# Designing a minibinder against RPABC3

A binder that lies against a β-sheet has to satisfy whatever mixture of side chains the strands present. This site on RPABC3, a subunit shared by RNA polymerases I, II and III, mixed aromatic and aliphatic groups with amides, acids and bases. The chemical problem was to cover the greasy parts without stranding polar groups away from both water and a partner.

The target sequence was: MSTGIVFNDTFQVRQINPEKKTFDRIDRILAQGETFEMGLLMDINCELWSVNPYDKIAFALANTLSLDGSPDDGTYNQQDGPSLLDRYEYAMHGKVYNFNHKSGQFIEVDISFGGLLMRISGDQRHLMNIQLDQNIYCLMSKIPT

The starting binder, 77 residues long, was: GFEVRVKRNASYPDADAYDVEVDLDADDVEARAFRDADGNLILQIQINGRVRAYRAFLLPGADVDDDDVRARAELIQ

Backbone model:
């Protein structure tokens, strides 16, 4: 079976709140991908899910939560039953609002998850199935050390 | 939209760090800013415990490269 996952890797947290922490309920996380050397700067709701420096995170981006890869429909996002949510500790749903092709194969992609912001950057070949204005899920679990 | 004033925070020279002043008649407003992948200013503004993201559109005469700019905030999504 093929899921709706369009990108996944293991990230290691490097810093938490590299700038002044502004919002009590949000941590900003700087992390680096282990397989594809992607850069990740992301906001998380730290009341729901928190991380520490050097933690390893199983990270996935998906275009649907269905386990067979069926597309999302707006009116049925609340369907019960098995989904990718069963496989991860933390999830957020958002929209790709910016792309920037830097130089060569390097790209930076910006995503807003209802106001929590993410930038993922690296070789564009690893993000080929992500498009501007796309709705997308971010799914994460801590990997025990 | 509403007006904001965005100032670059020199304490973080390797990051785009900004202090944000928000022109809203509301209590408990906190905000921060950063640049998107194209270099445009993006704002996060907390009002009544809820954080939302906005694009900053510079007011006439403002330059995005200035350390202190005035802009109008427009909601993302």
């Amino acid at each position: 079976m093929s899921t709706g996952i369009v990108f996944n890797d293991t990230f290691q947290v490097r810093q938490i709140n590299p700038e002044k922490k502004t919002f009590d309920r949000i941590d900003r996380i700087l992390a680096q991908g282990e397989t594809f050397e992607m850069g990740l700067l992301m906001d998380i709701n730290c009341e729901l899910w928190s991380v520490n420096p050097y933690d390893k995170i199983a990270f996935a981006l998906a275009n649907t939560l269905s386990l067979d890869g069926s597309p999302d429909d707006g009116t049925y996002n609340q369907q019960d039953g098995p989904s990718l949510l069963d496989r991860y500790e933390y999830a957020m749903h958002g929209k790709v609002y910016n792309f920037n092709h830097k130089s060569g194969q390097f790209i930076e992609v910006d995503i807003s998850f209802g106001g929590l912001l993410m930038r993922i950057s690296g070789d564009q070949r690893h993000l080929m199935n992500i498009q501007l204005d796309q709705n997308i899920y971010c799914l994460m679990s801590k990997i025990p050390t | 939209g509403f007006e904001v004033r965005v100032k670059r925070n020199a304490s973080y020279p390797d990051a785009d760090a900004y202090d944000v002043e928000v022109d809203l008649d509301a209590d408990d407003v906190e905000a921060r800013a950063f640049r998107d992948a194209d270099g445009n200013l993006i704002l996060q503004i907390q009002i009544n415990g809820r954080v939302r993201a906005y694009r900053a559109f510079l007011l006439p005469g403002a330059d995005v490269d200035d350390d202190d700019v005035r802009a109008r905030a427009e909601l993302i999504q």

All structures, and all verdicts on whether an edit helped, hurt or preserved binding, were computed rather than measured. Each trial edited the baseline, the best binder so far, and the edits were discarded unless predicted binding improved.

## Trial 1: Ala37 to Gln and Gly49 to Phe

Set against the baseline, the variant with Ala37 to Gln and Gly49 to Phe was predicted to bind far more weakly. Ala37 sat in a binder loop whose backbone hydrogen-bonded to the target's Asn100, Lys102 and Asp110, while Gly49, in another loop, only grazed the target's Arg25. The variant could not be placed reliably, so neither enlargement could be singled out.

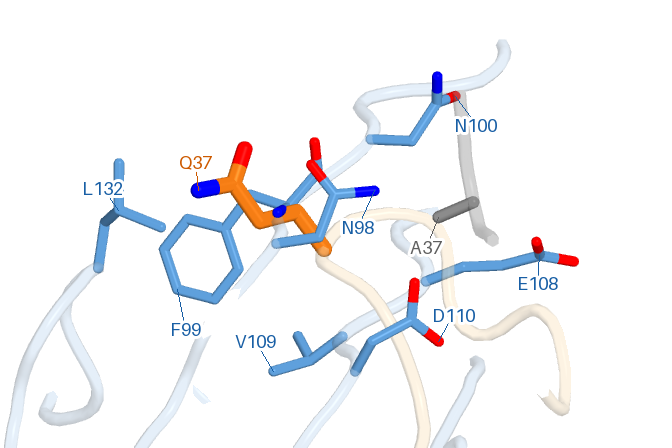
Ala37 to Gln, laid onto the earlier pose near the target's Asn100, Glu108 and Asp110, with the old side chain gray, the new one orange and target residues blue. The close-ups each come from a single predicted structure, whose polar contacts are dashed; a bond that most other predictions lack is treated as absent in the text.

## Trial 2: Ala37 to Leu

The predicted effect of Ala37 to Leu on binding was about neutral. Leucine packed against the target's Lys102 and Glu108, but the backbone hydrogen bonds at this position disappeared, as did those from the binder's Asp36 and Asp38. Extra nonpolar contact may have offset the polar losses.

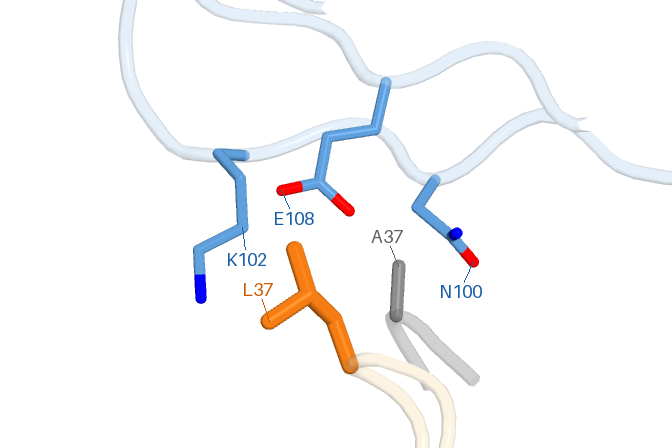
Ala37 to Leu beside the target's Asn100, Lys102 and Glu108, with the old binder laid onto the new pose.

## Trial 3: Asp16 to Glu and Arg55 to Met

In predicted binding, Asp16 to Glu with Arg55 to Met was a large step backward. The binder's loop residue Asp16 had hardly reached the target's Glu19, whereas Arg55, on strand 5, had hydrogen-bonded to the backbone of the target's Tyr97. No dependable pose emerged. Methionine's side chain cannot donate that bond, making it the likelier, though unproven, cause.

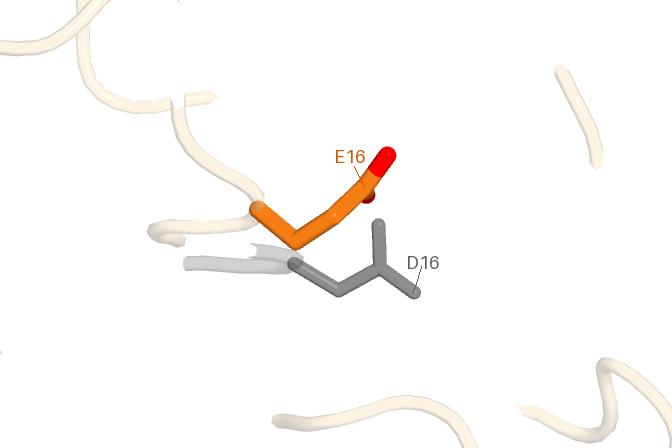
Asp16 to Glu, laid onto the earlier pose, with no target residue near enough to draw.

## Trial 4: Phe34 to His and Ile76 to Tyr

The variant with Phe34 to His and Ile76 to Tyr was predicted to be far inferior to the baseline. Phe34, on binder strand 3, had rested on the target's Leu117, and Ile76, near the binder's C-terminus, on the target's Tyr97. Both hydrophobic residues became more polar, but with the pose uncertain, their effects could not be separated.

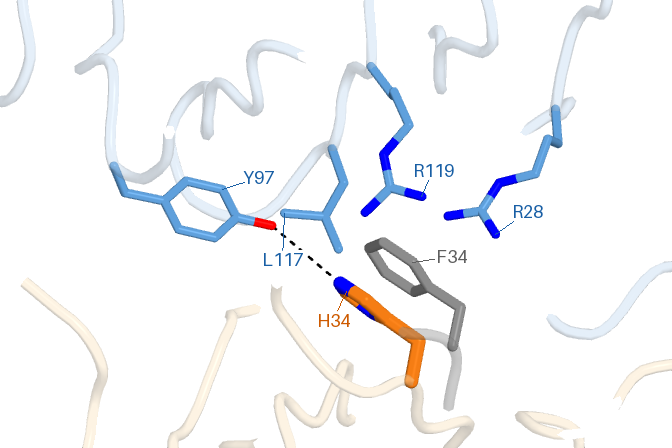
Phe34 to His near the target's Arg28, Tyr97, Leu117 and Arg119.

## Trial 5: Asp38 to Ser and Val51 to Leu

The computed effect of Asp38 to Ser with Val51 to Leu was favorable, and both edits entered the baseline. On binder strand 5, Leu51 kept valine's contacts with the target's Phe23 and Ile26 and also reached Gly115 and Leu116. In the binder's loop, Ser38 kept a hydrogen bond to the target's Asn98 but lost the one to Asn100, and Asp36 lost its bond to Asn98. Fuller hydrophobic packing or the removal of a loop charge could have explained the gain.

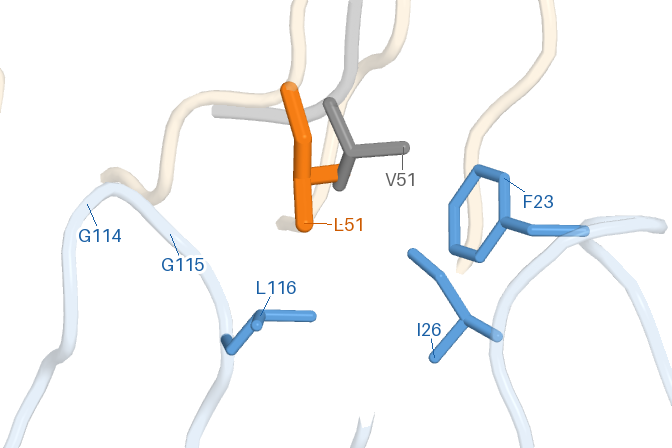
Val51 to Leu among the target's Phe23, Ile26, Gly115 and Leu116.

## Trial 6: Glu30 to Leu and Arg35 to Lys

For modelled binding, Glu30 to Leu with Arg35 to Lys was a step backward. On binder strand 3, Leu30 lay against the target's Phe23 as glutamate had, but Lys35 lacked arginine's backbone hydrogen bond to the target's Arg119. The binder's Arg32 left the target's Thr22 and engaged Glu19 and Lys21, suggesting that the strand had shifted.

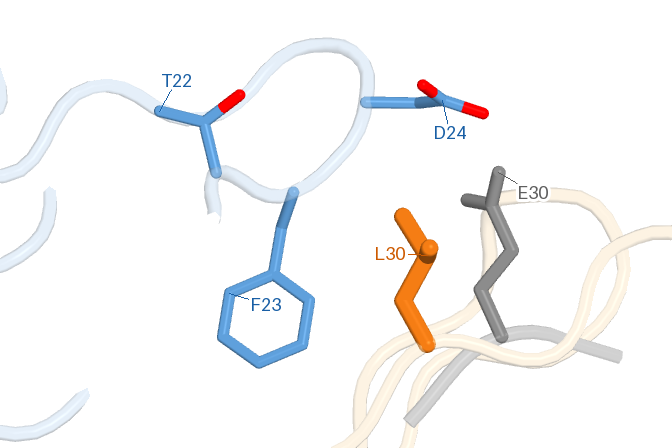
Glu30 to Leu beside the target's Thr22, Phe23 and Asp24.

## Trial 7: Gln46 to Gly

Compared with the baseline, the Gln46 to Gly variant was expected to bind much less well. Gln46, on binder strand 4, had packed against the target's Phe23, and without it no convincing complex formed in the model. Glycine removes the side chain and favors strands poorly, so both packing and fold may have suffered.

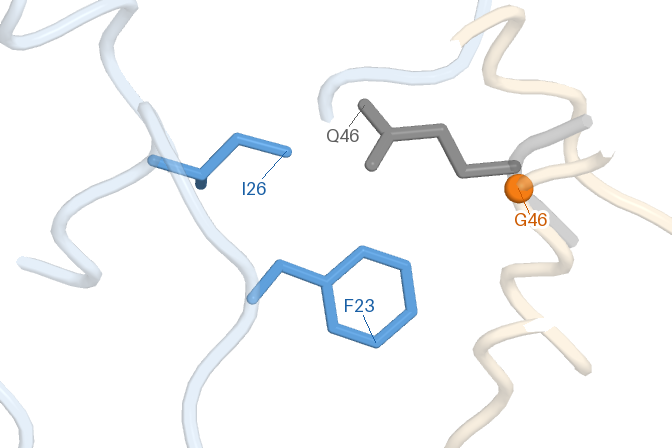
Gln46 to Gly near the target's Phe23 and Ile26.

## Trial 8: Ala53 to Val

The predicted effect of Ala53 to Val was strongly detrimental. Ala53, on binder strand 5, had only brushed the target's Ser112, Gly115 and Leu117, and the variant had no trustworthy pose. Valine normally suits strands, so the likely trouble was a lack of room for its branched side chain.

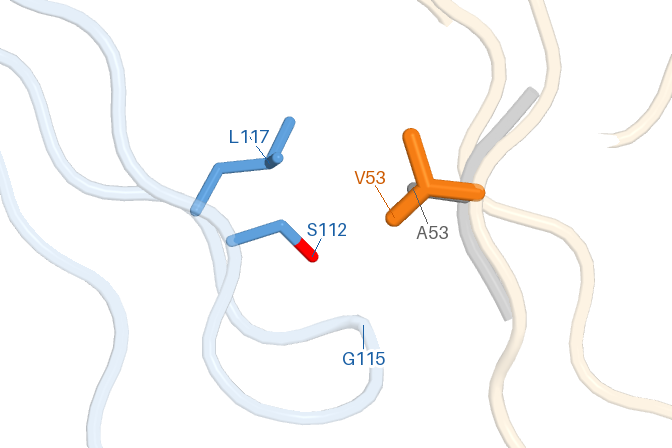
Ala53 to Val facing the target's Ser112, Gly115 and Leu117.

## Trial 9: Glu30 to Gln and Asp36 to Ala

In computed binding, Glu30 to Gln with Asp36 to Ala fell far behind the baseline. Gln30 still touched the target's Phe23. Ala36, on binder strand 3, removed a like-charge pairing with the target's Asp110, but the backbone hydrogen bond to Arg119 went too, as did that from the binder's Ala37 to the target's Lys102. Aspartate may have helped shape the adjoining loop, although it was not tested alone.

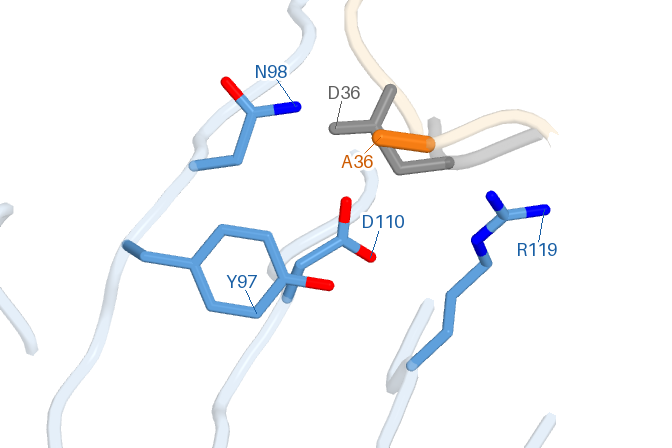
Asp36 to Ala near the target's Asn98, Asp110 and Arg119.

## Trial 10: Leu51 to Tyr and Ile76 to Tyr

The variant with Leu51 to Tyr and Ile76 to Tyr was predicted to bind much more poorly than the baseline, and its placement was unreliable. Tyrosine may have been too bulky for Leu51's niche between the target's Phe23, Ile26, Gly115 and Leu116. However, Tyr76, replacing the isoleucine against the target's Tyr97, also appeared in trial 4 and could have accounted for both results.

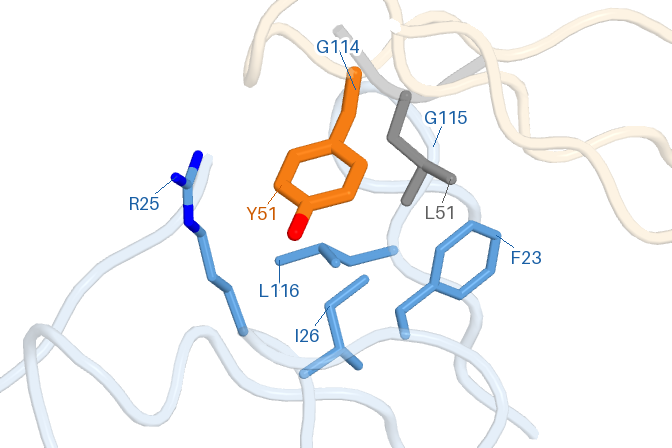
Leu51 to Tyr among the target's Phe23, Ile26, Gly115 and Leu116.

## Trial 11: Arg50 to Tyr and Phe57 to Val

The modelled effect of Arg50 to Tyr with Phe57 to Val was favorable, and both edits were carried forward. Neither position, both on binder strand 5, made lasting contact with the target before or after. The contacts did not explain the gain, which may have arisen within the binder's own sheet.

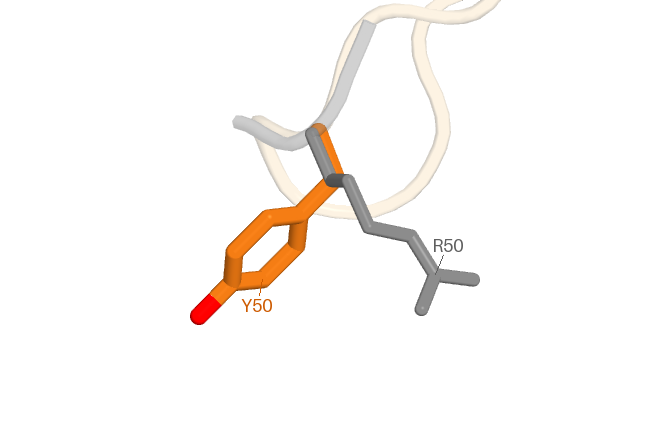
Arg50 to Tyr, with no target residue close enough to show.

## Trial 12: Phe34 to Glu

In predicted binding, Phe34 to Glu was a large improvement, and it joined the baseline. Glutamate kept phenylalanine's packing on the target's Leu117 and added a salt bridge to Arg28. The binder's Ile42 gained contact with the target's Tyr97, while Ala53 lost contact with Leu117. Glutamate probably suited this mixed surface because its methylenes could cover the leucine while its carboxylate met the arginine.

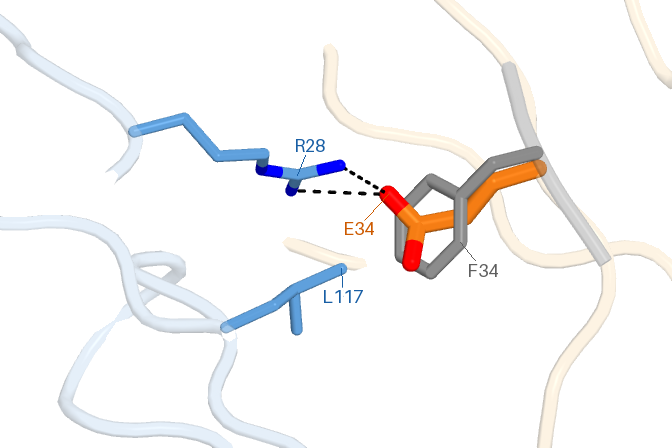
Phe34 to Glu beside the target's Arg28 and Leu117.

## Trial 13: Arg55 to Leu

Set against the baseline, the Arg55 to Leu variant had weaker predicted binding. Arginine's hydrogen bond to the backbone of the target's Tyr97 vanished, and leucine found no steady contact instead. Consistent with trial 3, this position appeared to need a long hydrogen-bond donor.

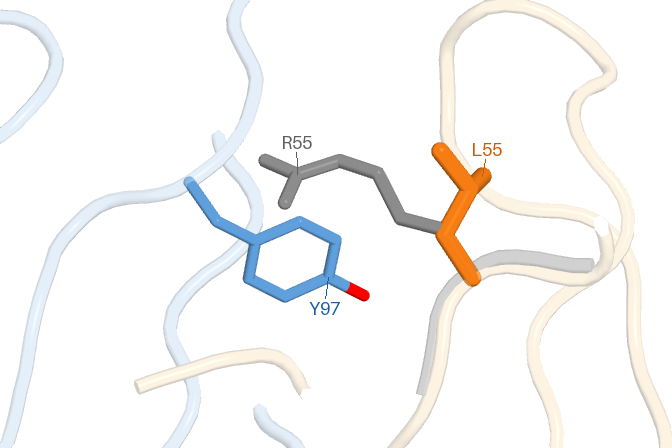
Arg55 to Leu near the target's Tyr97.

## Trial 14: Arg35 to Trp and Ser38 to Gln

The computed effect of Arg35 to Trp with Ser38 to Gln was severely detrimental. Trp35 lost the backbone hydrogen bond to the target's Arg119. Ser38, by now bonded to the target's Asn98 and Asn100, gave way to a glutamine that bonded to the backbone of Phe99. The binder's Glu34 and Ala37 also shed contacts, suggesting that added bulk had displaced this segment.

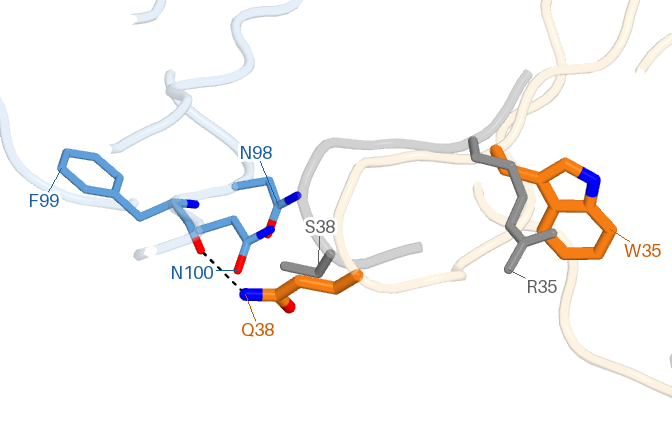
Ser38 to Gln and Arg35 to Trp, with the target's Asn98, Phe99 and Asn100.

## Trial 15: Ala37 to His

For expected binding, Ala37 to His was a step backward. Histidine packed against the target's Lys102 and Glu108 and hydrogen-bonded to the latter. But alanine's backbone bonds were lost, along with those from the binder's Arg35 to the target's Arg119 and the packing of Glu34 on Leu117. Like leucine, histidine seemed to displace the loop, but here the new contacts apparently did not compensate.

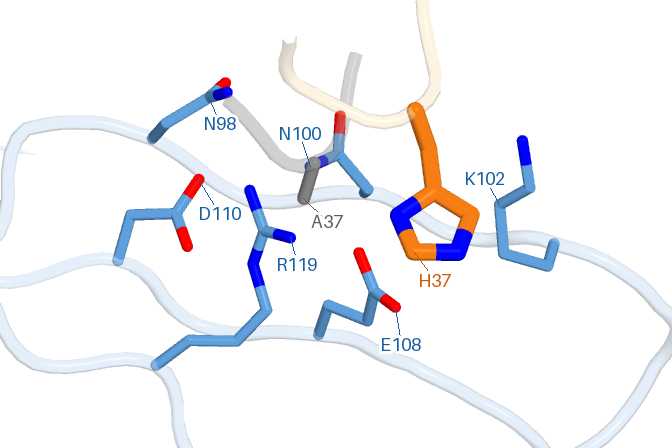
Ala37 to His near the target's Asn100, Lys102, Glu108 and Asp110.

## Trial 16: Glu30 to Leu and Leu51 to Val

The variant with Glu30 to Leu and Leu51 to Val was about indistinguishable from the baseline in predicted binding. Leu30 stayed against the target's Phe23, while Val51 lost that contact but kept Ile26, Gly115 and Leu116. The binder's Ala15 and Asp16 reached the target's Glu19, though Arg32 and Glu34 lost some packing. Unless the edits offset each other, leucine was not essential at position 51, and Lys35 was the likelier liability in trial 6.

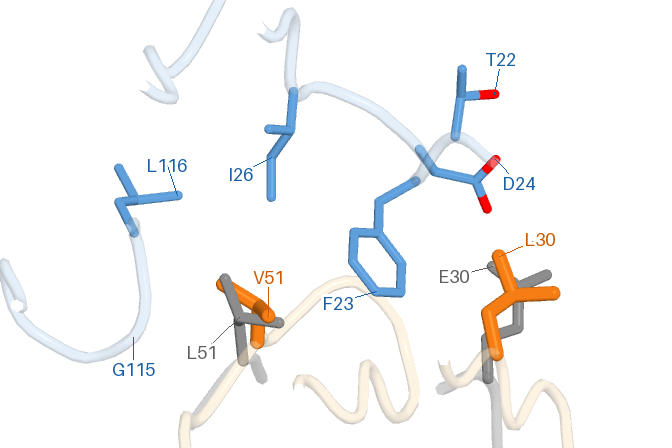
Leu51 to Val and Glu30 to Leu, with the target's Phe23, Ile26, Gly115 and Leu116.

## Trial 17: Asn9 to Asp and Leu51 to Glu

The predicted effect of Asn9 to Asp with Leu51 to Glu was strongly detrimental. The binder's loop position 9 made no steady target contact in either form. Glu51 lost contact with the target's Leu116 and brought a negative charge into a greasy patch near Asp43, whose salt bridge with the binder's Arg32 disappeared. Desolvation and repulsion at position 51 were the probable causes.

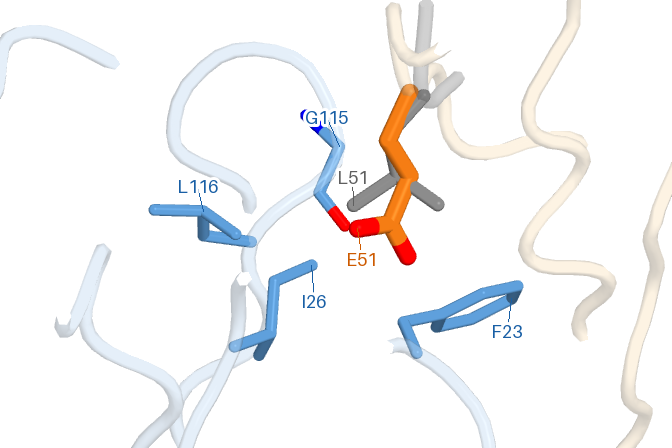
Leu51 to Glu among the target's Phe23, Ile26, Gly115 and Leu116.

## The final design

The best design came from trial 12 and carried Phe34 to Glu, Asp38 to Ser, Arg50 to Tyr, Val51 to Leu and Phe57 to Val. Its interface was modelled with confidence, and its predicted binding was far better than that of the starting binder.

Its sequence was: GFEVRVKRNASYPDADAYDVEVDLDADDVEARAERDASGNLILQIQINGYLRAYRAVLLPGADVDDDDVRARAELIQ

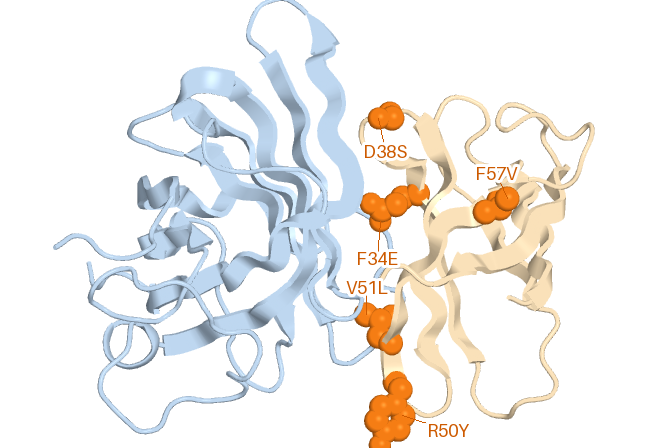
The final complex, with the target pale blue, the binder pale orange and the side chains changed from the start as orange spheres.

## What this target wants from a binder

The predictions most clearly favored glutamate at binder position 34, pairing with the target's Arg28 while covering Leu117. Around the target's Phe23 and Ile26, they favored an aliphatic residue at 51 and a side chain such as glutamine at 46. Position 53 did best kept small, and arginine at 55 supplied a donor for the backbone of the target's Tyr97. The binder's Arg32 and Gln44, never edited, engaged the target's Phe23 and Asp43, while Ile42 and Ile76 covered Tyr97.

Along the target's Asn98, Asn100, Lys102, Asp110 and Arg119, the predictions favored retaining the binder's Arg35 and Asp36, followed by small residues at 37 and 38, although leucine was tolerated at 37. They argued against histidine at 37, glycine at 46, valine at 53 and a nonpolar residue at 55. Less certainly, because these came in paired edits, they also disfavored an acid at 51 and tyrosine at 51 or 76.